Scientist: The target is a UPF0158 family protein from Nannocystis: MRGHAPRRRRPHARLGLLRIAFECADLESRSYYDTVTGEVCVTGPFEDDPGERERIDADPQRYLEIDRLPSHEQYQWMARFATEEVGDVRLRERLLRALEGRGPFRRFKDALLSAPQERERWFAYHARALRRAIEQWFATRDLPVRAAPPWARRD

The starting minibinder is: EELTEEERLEKEYKKLLRIAEYLAKKAGKKAQKILEIFKSKGSSSLEELEKIVLQFARFISWYQNR

Here is the predicted structure of the unmutated complex.
Amino acid sequence: MRGHAPRRRRPHARLGLLRIAFECADLESRSYYDTVTGEVCVTGPFEDDPGERERIDADPQRYLEIDRLPSHEQYQWMARFATEEVGDVRLRERLLRALEGRGPFRRFKDALLSAPQERERWFAYHARALRRAIEQWFATRDLPVRAAPPWARRD
Amino acid sequence: EELTEEERLEKEYKKLLRIAEYLAKKAGKKAQKILEIFKSKGSSSLEELEKIVLQFARFISWYQNR
């Protein structure tokens, strides 16, 4: 594969990979934080190394599964965004009503389709909230000294 | 048994590319074209590939899962 080699000096788990793990955890893939190396390991239909899955399964204290973002937390983020960041009263009311009843996440996203500027603000808000959730996930865990969280290892 | 840093980076890049191809198929033709353009550039960074994968994952999670 021509020219595919990375130019980075410090190969390690990055915020991008952590965001991918948290955002796609329930899409036929599973993600793990390797507390020894600080790397993110992703397994799924695209995996062609059966030994990796066995190594991860054999050492649950080393490989911490990154669970998908909890539904109640996503709901809270959406509700807070609607009440705190949306100035248009009619859109705010539509978003809050979308969160009531069946299919709230889909209906919330659908309501934003008609409001592109607010949809982009939601993406930015979600990215910040996701970053905080990742930081909290690390802060609440007892990590070995050698496997510091990625944000703590930044030069 | 232990991989060099270069071998580990190459392994990570190849794995991430497989994830990108998988997600691009789920996200549709525009995502596949974005990935083709990325691959045609040749010398591409792992960081750029990570951003592309996140873009595809976000699109699938927020727009196609109903």

All structures here are modeled, so every effect on binding is a prediction, not a measurement.

What does p.Arg8Leu/p.Tyr22Arg/p.Arg66Glu do to the binder?

Colleague: It ranks worse than the starting design, which remains our reference. Originally, binder Arg8 touches target Pro11, Arg66 lies against the like-charged target Arg106, and Tyr22 rests on target Pro45 and Phe46 while hydrogen-bonding to Glu28. The mutant cannot be placed reliably, so the cause is unclear.

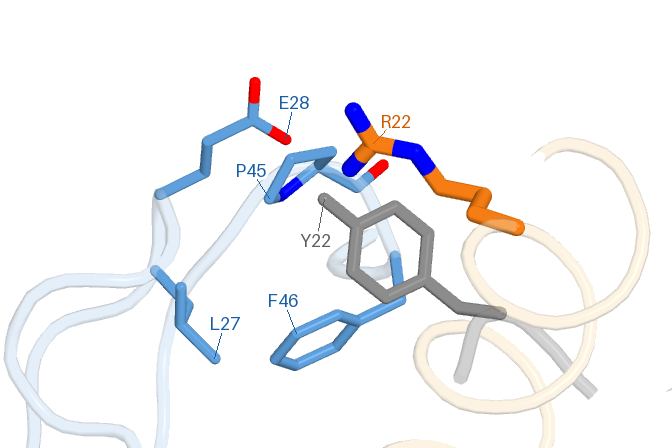
p.Tyr22Arg overlaid on the earlier pose, with the old side chain gray, the new orange, and target Leu27, Glu28, Pro45 and Phe46 blue. Dashes in these pictures mark polar contacts in a single prediction; the text goes by what most predictions agree on, which may be fewer bonds.

Scientist: What about p.Ala57Leu, in helix 3?

Colleague: It is predicted to boost binding greatly and becomes the reference. Alanine only grazes target Cys24, whereas leucine nestles against Ile20, Cys24 and Leu27, probably filling a hydrophobic gap. The binder shifts, losing a salt bridge to target Glu28, but its Ser61 now hydrogen-bonds to target Lys109 and its Trp62 reaches target Leu112 and Leu113.

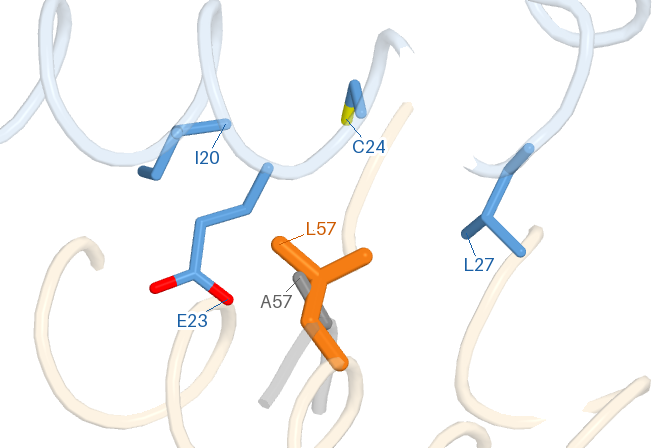
p.Ala57Leu with target Ile20, Glu23, Cys24 and Leu27.

Scientist: And p.Leu57Asn at the same position?

Colleague: That scores below the reference, so leucine stays. Asparagine is similar in size but polar, and only skims target Ile20 and Cys24. The pose moves, breaking binder Ser61's hydrogen bond. This site seems to need both bulk and nonpolar character.

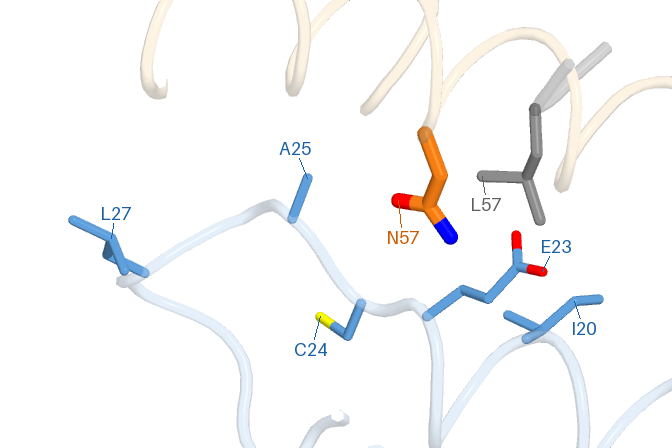
p.Leu57Asn with target Ile20, Glu23, Cys24, Ala25 and Leu27.

Scientist: How does p.Glu12Pro/p.Leu23Val/p.Leu54Gln fare?

Colleague: It ranks far worse, with no dependable bound model. Binder Glu12 and Leu23 make little contact in the reference, but Leu54 lies against target Arg19 and Ile20. Glutamine may weaken that packing, and proline may distort helix 1, though their effects cannot be separated.

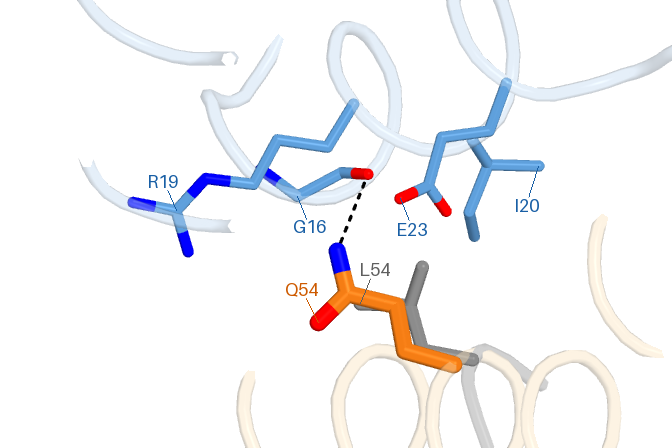
p.Leu54Gln with target Gly16, Arg19, Ile20 and Glu23.

Scientist: What happens with p.Arg8Phe/p.Leu46Val/p.Trp62Phe?

Colleague: This mutant scores above the reference, and all three replacements carry forward. In helix 1, where Arg8 makes only glancing contact, Phe8 settles among target Pro11, His12, Ala13, Gly38 and Glu39. Binder Val46 still meets target Arg14, and Phe62 keeps tryptophan's partners except target Trp122. The new packing at position 8 is a plausible contributor, but is not isolated here.

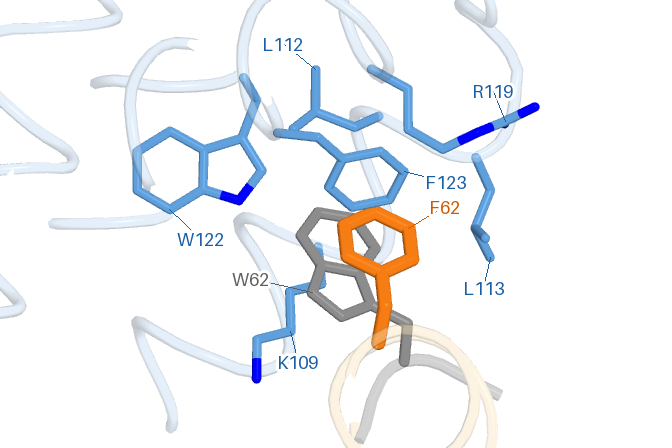
p.Trp62Phe with target Lys109, Leu112, Leu113, Arg119, Trp122 and Phe123.

Scientist: And p.Glu12Met/p.Glu50Ala/p.Arg66Glu?

Colleague: It is predicted to diminish binding sharply. Target Arg14 loses both a backbone hydrogen bond from binder Glu12 and a salt bridge from binder Glu50. Reversing the charge of binder Arg66 removes its bridge to target Asp110. The pose also shifts, pulling binder Phe8 off target Pro11, His12 and Ala13.

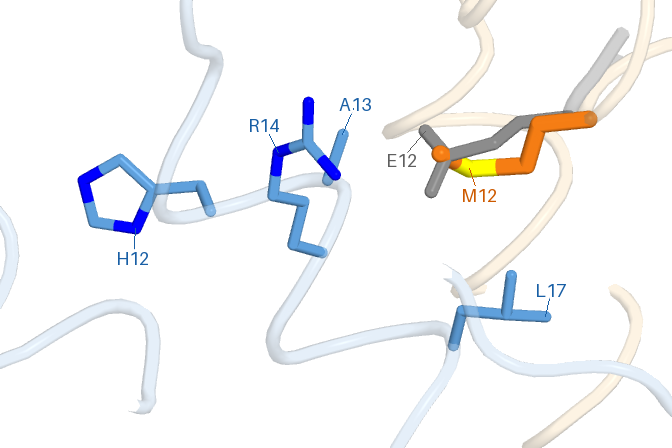
p.Glu12Met with target His12, Ala13, Arg14 and Leu17.

Scientist: Where does p.Leu3Trp/p.Leu16Gln/p.Glu50Ala land?

Colleague: It scores far below the reference, and its placement is uncertain. Binder Leu3 is peripheral, but the mutant also gives up Leu16, a hydrophobic partner of target Leu17, and Glu50, which pairs with target Arg14. Both mutants containing Ala50 fall steeply, which suggests, without proving, that the glutamate matters.

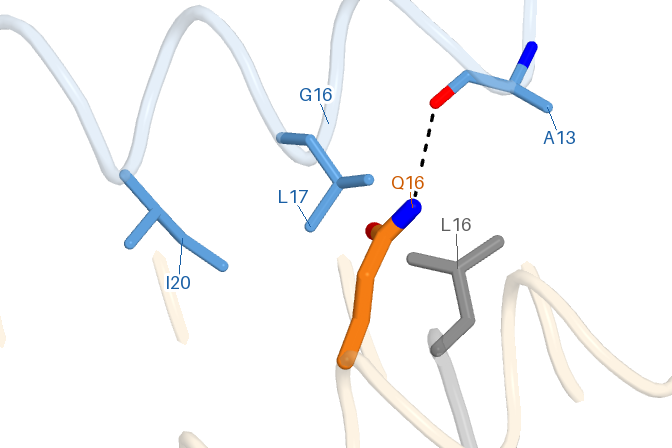
p.Leu16Gln with target Ala13, Gly16, Leu17 and Ile20.

Scientist: What does p.Ser61Thr do?

Colleague: It ranks better and is kept. The hydrogen bond to target Lys109 comes from this residue's backbone and persists. Elsewhere, binder Leu57 gains contact with target Glu23 while binder Phe62 loses target Leu113. These small changes do not clearly explain the gain.

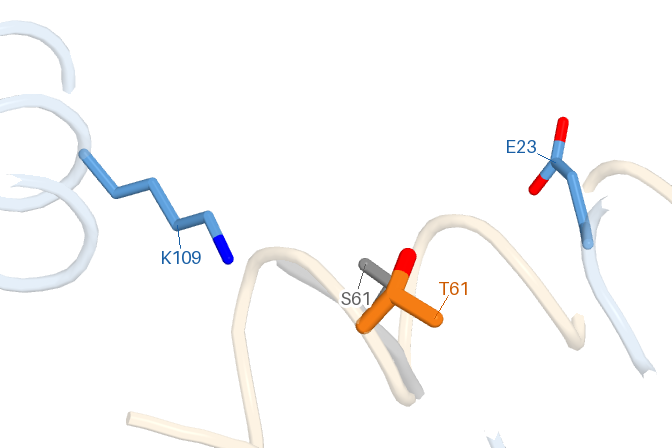
p.Ser61Thr with target Glu23 and Lys109.

Scientist: How about p.Tyr22Trp, in helix 1?

Colleague: It is predicted to boost binding, making it the new reference. Tryptophan retains tyrosine's contacts with target Pro45 and Phe46 and extends to Cys24, Leu27 and Ser29. The larger ring system apparently spans two neighboring patches where tyrosine covers one.

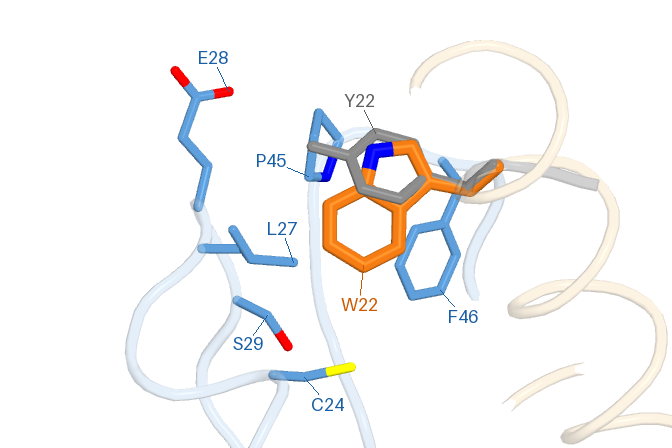
p.Tyr22Trp with target Cys24, Leu27, Ser29, Pro45 and Phe46.

Scientist: And p.Asn65Gly, in the binder's tail?

Colleague: It scores about level with the reference and is not adopted. Asparagine hardly reaches target Leu27, while glycine makes a backbone hydrogen bond to target Arg106. However, binder Arg66 loses its bridge to target Asp110 and its packing against Lys109 and Leu113, so the changes may cancel.

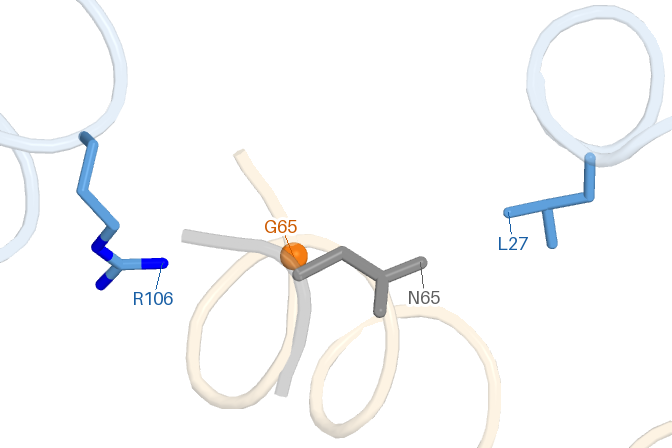
p.Asn65Gly with target Leu27 and Arg106.

Scientist: What is the effect of p.Leu23Phe?

Colleague: It ranks far worse. Leucine only brushes target Cys24 and Leu27, and phenylalanine only brushes Asp26, so direct contacts explain little. Despite some gains elsewhere, binder Trp22 loses target Leu27, and binder Val46 and Glu47 stop packing against target Arg14. Perhaps the bulkier ring disturbs how the helices sit.

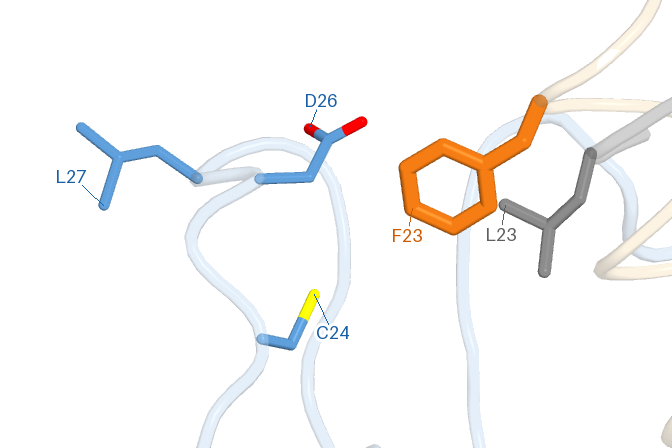
p.Leu23Phe with target Cys24, Asp26 and Leu27.

Scientist: How does p.Phe8Leu compare?

Colleague: It is predicted to diminish binding. Leucine holds on to target Pro11 but not His12, Ala13, Gly38 or Glu39, and binder Lys15 loses its salt bridge to target Glu39. A broad aromatic ring seems to cover these target loops better than leucine or the original arginine.

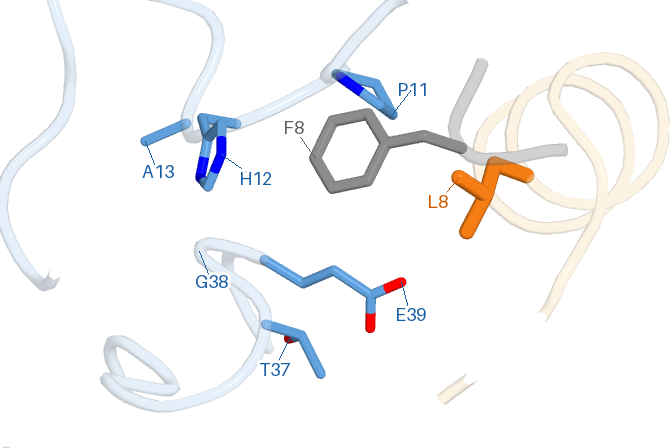
p.Phe8Leu with target Pro11, His12, Ala13, Gly38 and Glu39.

Scientist: What about p.Glu5Asp/p.Glu12Pro/p.Lys15Glu, all in helix 1?

Colleague: That mutant scores below the reference. Binder Asp5 pairs with target Arg8 instead of Arg9, and Pro12 gives up packing against target Arg14 and Leu17. Binder Glu15 finds a hydrogen bond to the target's Val42 backbone, but forfeits lysine's bridge to Glu39 and approaches Glu52. Repulsion from this acidic surface may contribute.

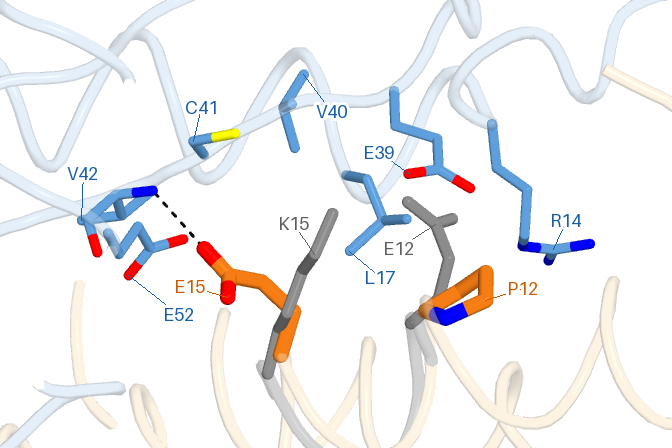
p.Glu12Pro/p.Lys15Glu with target Arg14, Leu17, Glu39, Val40, Val42 and Glu52.

Scientist: And p.Trp22Arg/p.Ser45Asn/p.Glu47Asp?

Colleague: It ranks worse. Binder Arg22 forms a salt bridge with target Asp48 but keeps only Phe46 among tryptophan's partners. Binder position 45 has no lasting contact either way, and Asp47 still pairs with target Arg14. Lost aromatic coverage is the likeliest cause, although the replacements come together.

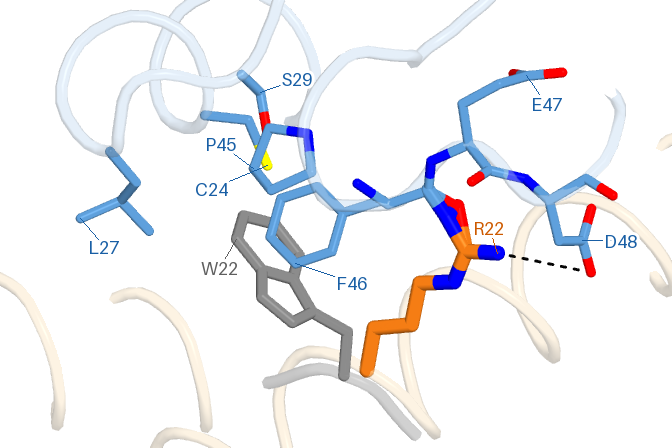
p.Trp22Arg with target Cys24, Leu27, Pro45, Phe46 and Asp48.

Scientist: What comes of p.Glu7Asp/p.Arg18Phe/p.Val46Trp?

Colleague: It is predicted to diminish binding greatly, and no trustworthy pose emerges. In the reference, binder Arg18 bonds to target Asp49 and the backbone of target Glu47, which a phenyl ring cannot do. Tryptophan might also crowd the spot where binder Val46 meets target Arg14. Binder Glu7 has no stable target partner to lose.

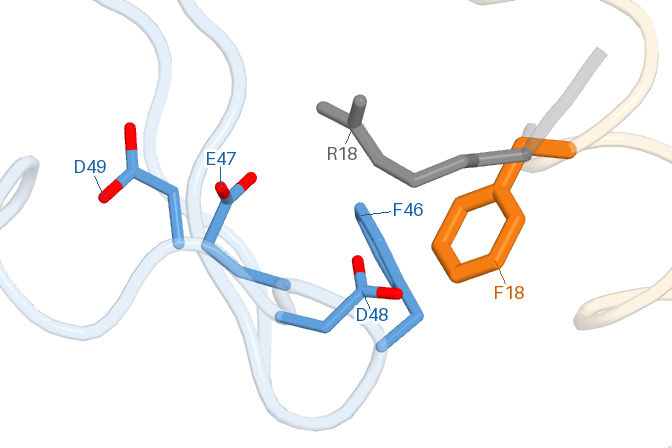
p.Arg18Phe with target Phe46, Glu47, Asp48 and Asp49.

Scientist: How does p.Lys11Ile do?

Colleague: Its rank is essentially unchanged, so lysine stays. Isoleucine gives up the salt bridge to target Glu39, while binder Arg18 gains contact with target Phe46. That bridge appears dispensable, possibly because binder Lys15 pairs with the same glutamate.

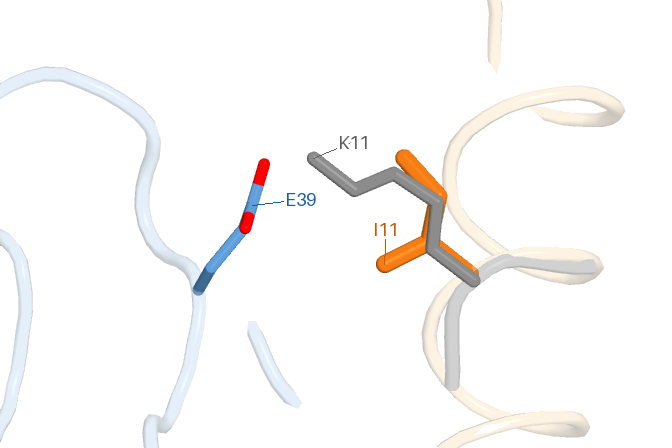
p.Lys11Ile with target Glu39.

Scientist: What about p.Glu47Asp/p.Leu57Ala/p.Tyr63Phe, in helix 3?

Colleague: It scores below the reference. Binder Asp47 preserves the bridge to target Arg14, but Ala57 no longer reaches target Ile20 or Cys24. Binder Phe63 touches target Leu113 and Arg119, yet lacks the hydroxyl to hydrogen-bond to the latter. The drop fits the earlier preference for Leu57, though the other replacements may share in it.

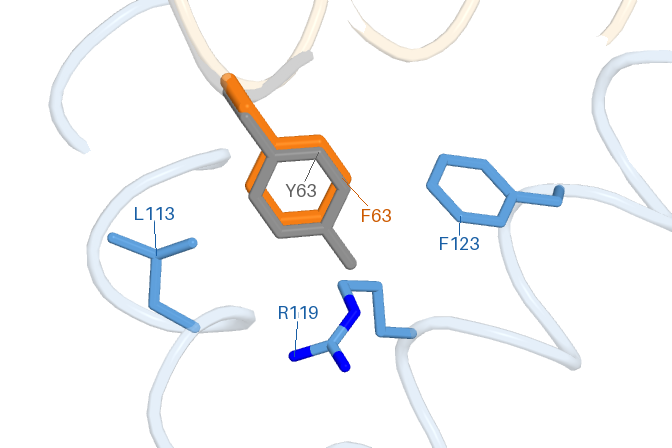
p.Tyr63Phe with target Leu113, Arg119 and Phe123.

Scientist: And p.Glu12Tyr/p.Lys15Phe/p.Val53Ile?

Colleague: This one ranks worse. Binder Tyr12 and Ile53 keep their predecessors' partners. Binder Phe15 lies against target Leu17 and Val42, sacrificing lysine's bonds to Glu39 and the Val40 backbone. Binder Phe8 and Lys11 also lose packing around target Glu39, suggesting that the added hydrophobic contact does not make up for a looser hold there.

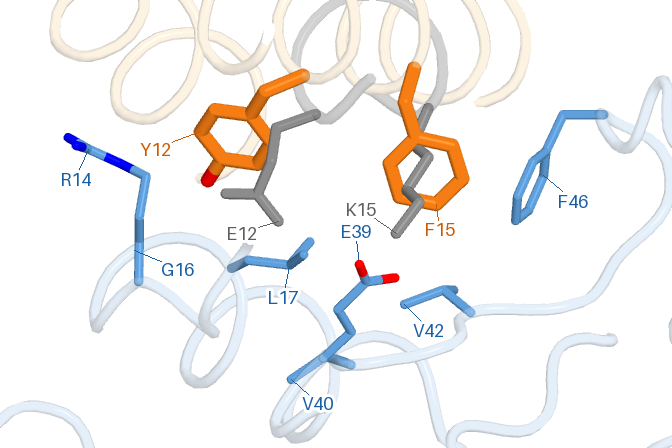
p.Glu12Tyr/p.Lys15Phe with target Arg14, Leu17, Glu39, Val40 and Val42.

Scientist: What does p.Glu2Gln change?

Colleague: It scores about the same, and the reference stands. Either side chain merely skirts the arginine-rich loop around target Arg10, so the charge here seems to matter little.

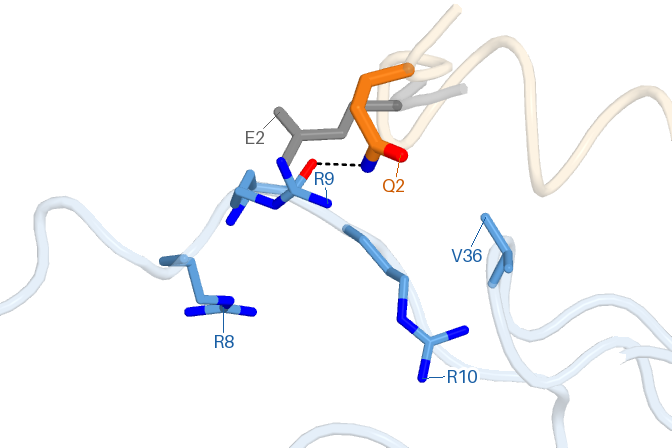
p.Glu2Gln with target Arg8, Arg9, Arg10 and Val36.

Scientist: Which design is best overall?

Colleague: The one carrying p.Arg8Phe/p.Tyr22Trp/p.Leu46Val/p.Ala57Leu/p.Ser61Thr/p.Trp62Phe ranks far better than the start, and its interface is predicted with confidence. Its sequence is: EELTEEEFLEKEYKKLLRIAEWLAKKAGKKAQKILEIFKSKGSSSVEELEKIVLQFLRFITFYQNR

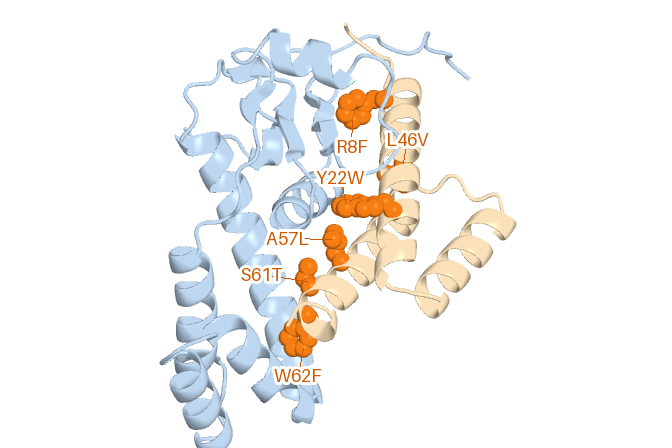
The final complex, with the target pale blue, the binder pale orange and side chains that differ from the start as orange spheres.

Scientist: So what does this target want from a binder?

Colleague: The predictions favor hydrophobic anchors on helices 1 and 3: leucine at 57 against target Ile20 and Cys24, phenylalanine at 8 between the target's Pro11 and Glu39 loops, and tryptophan at 22 reaching from target Leu27 to Phe46. They also prefer threonine to serine at 61, beside the aromatic residues at 62 and 63 that face target Leu112, Leu113 and Arg119.

On the less direct evidence of combined replacements, they favor keeping binder Leu16 and Leu54, an acid at 50 for target Arg14, and basic residues at 15, 18 and 66 for target Glu39, Asp49 and Asp110. They argue against small or polar residues at 57, leucine at 8 and phenylalanine at 23, and more tentatively against arginine at 22, proline within helix 1 and reversing the paired charges.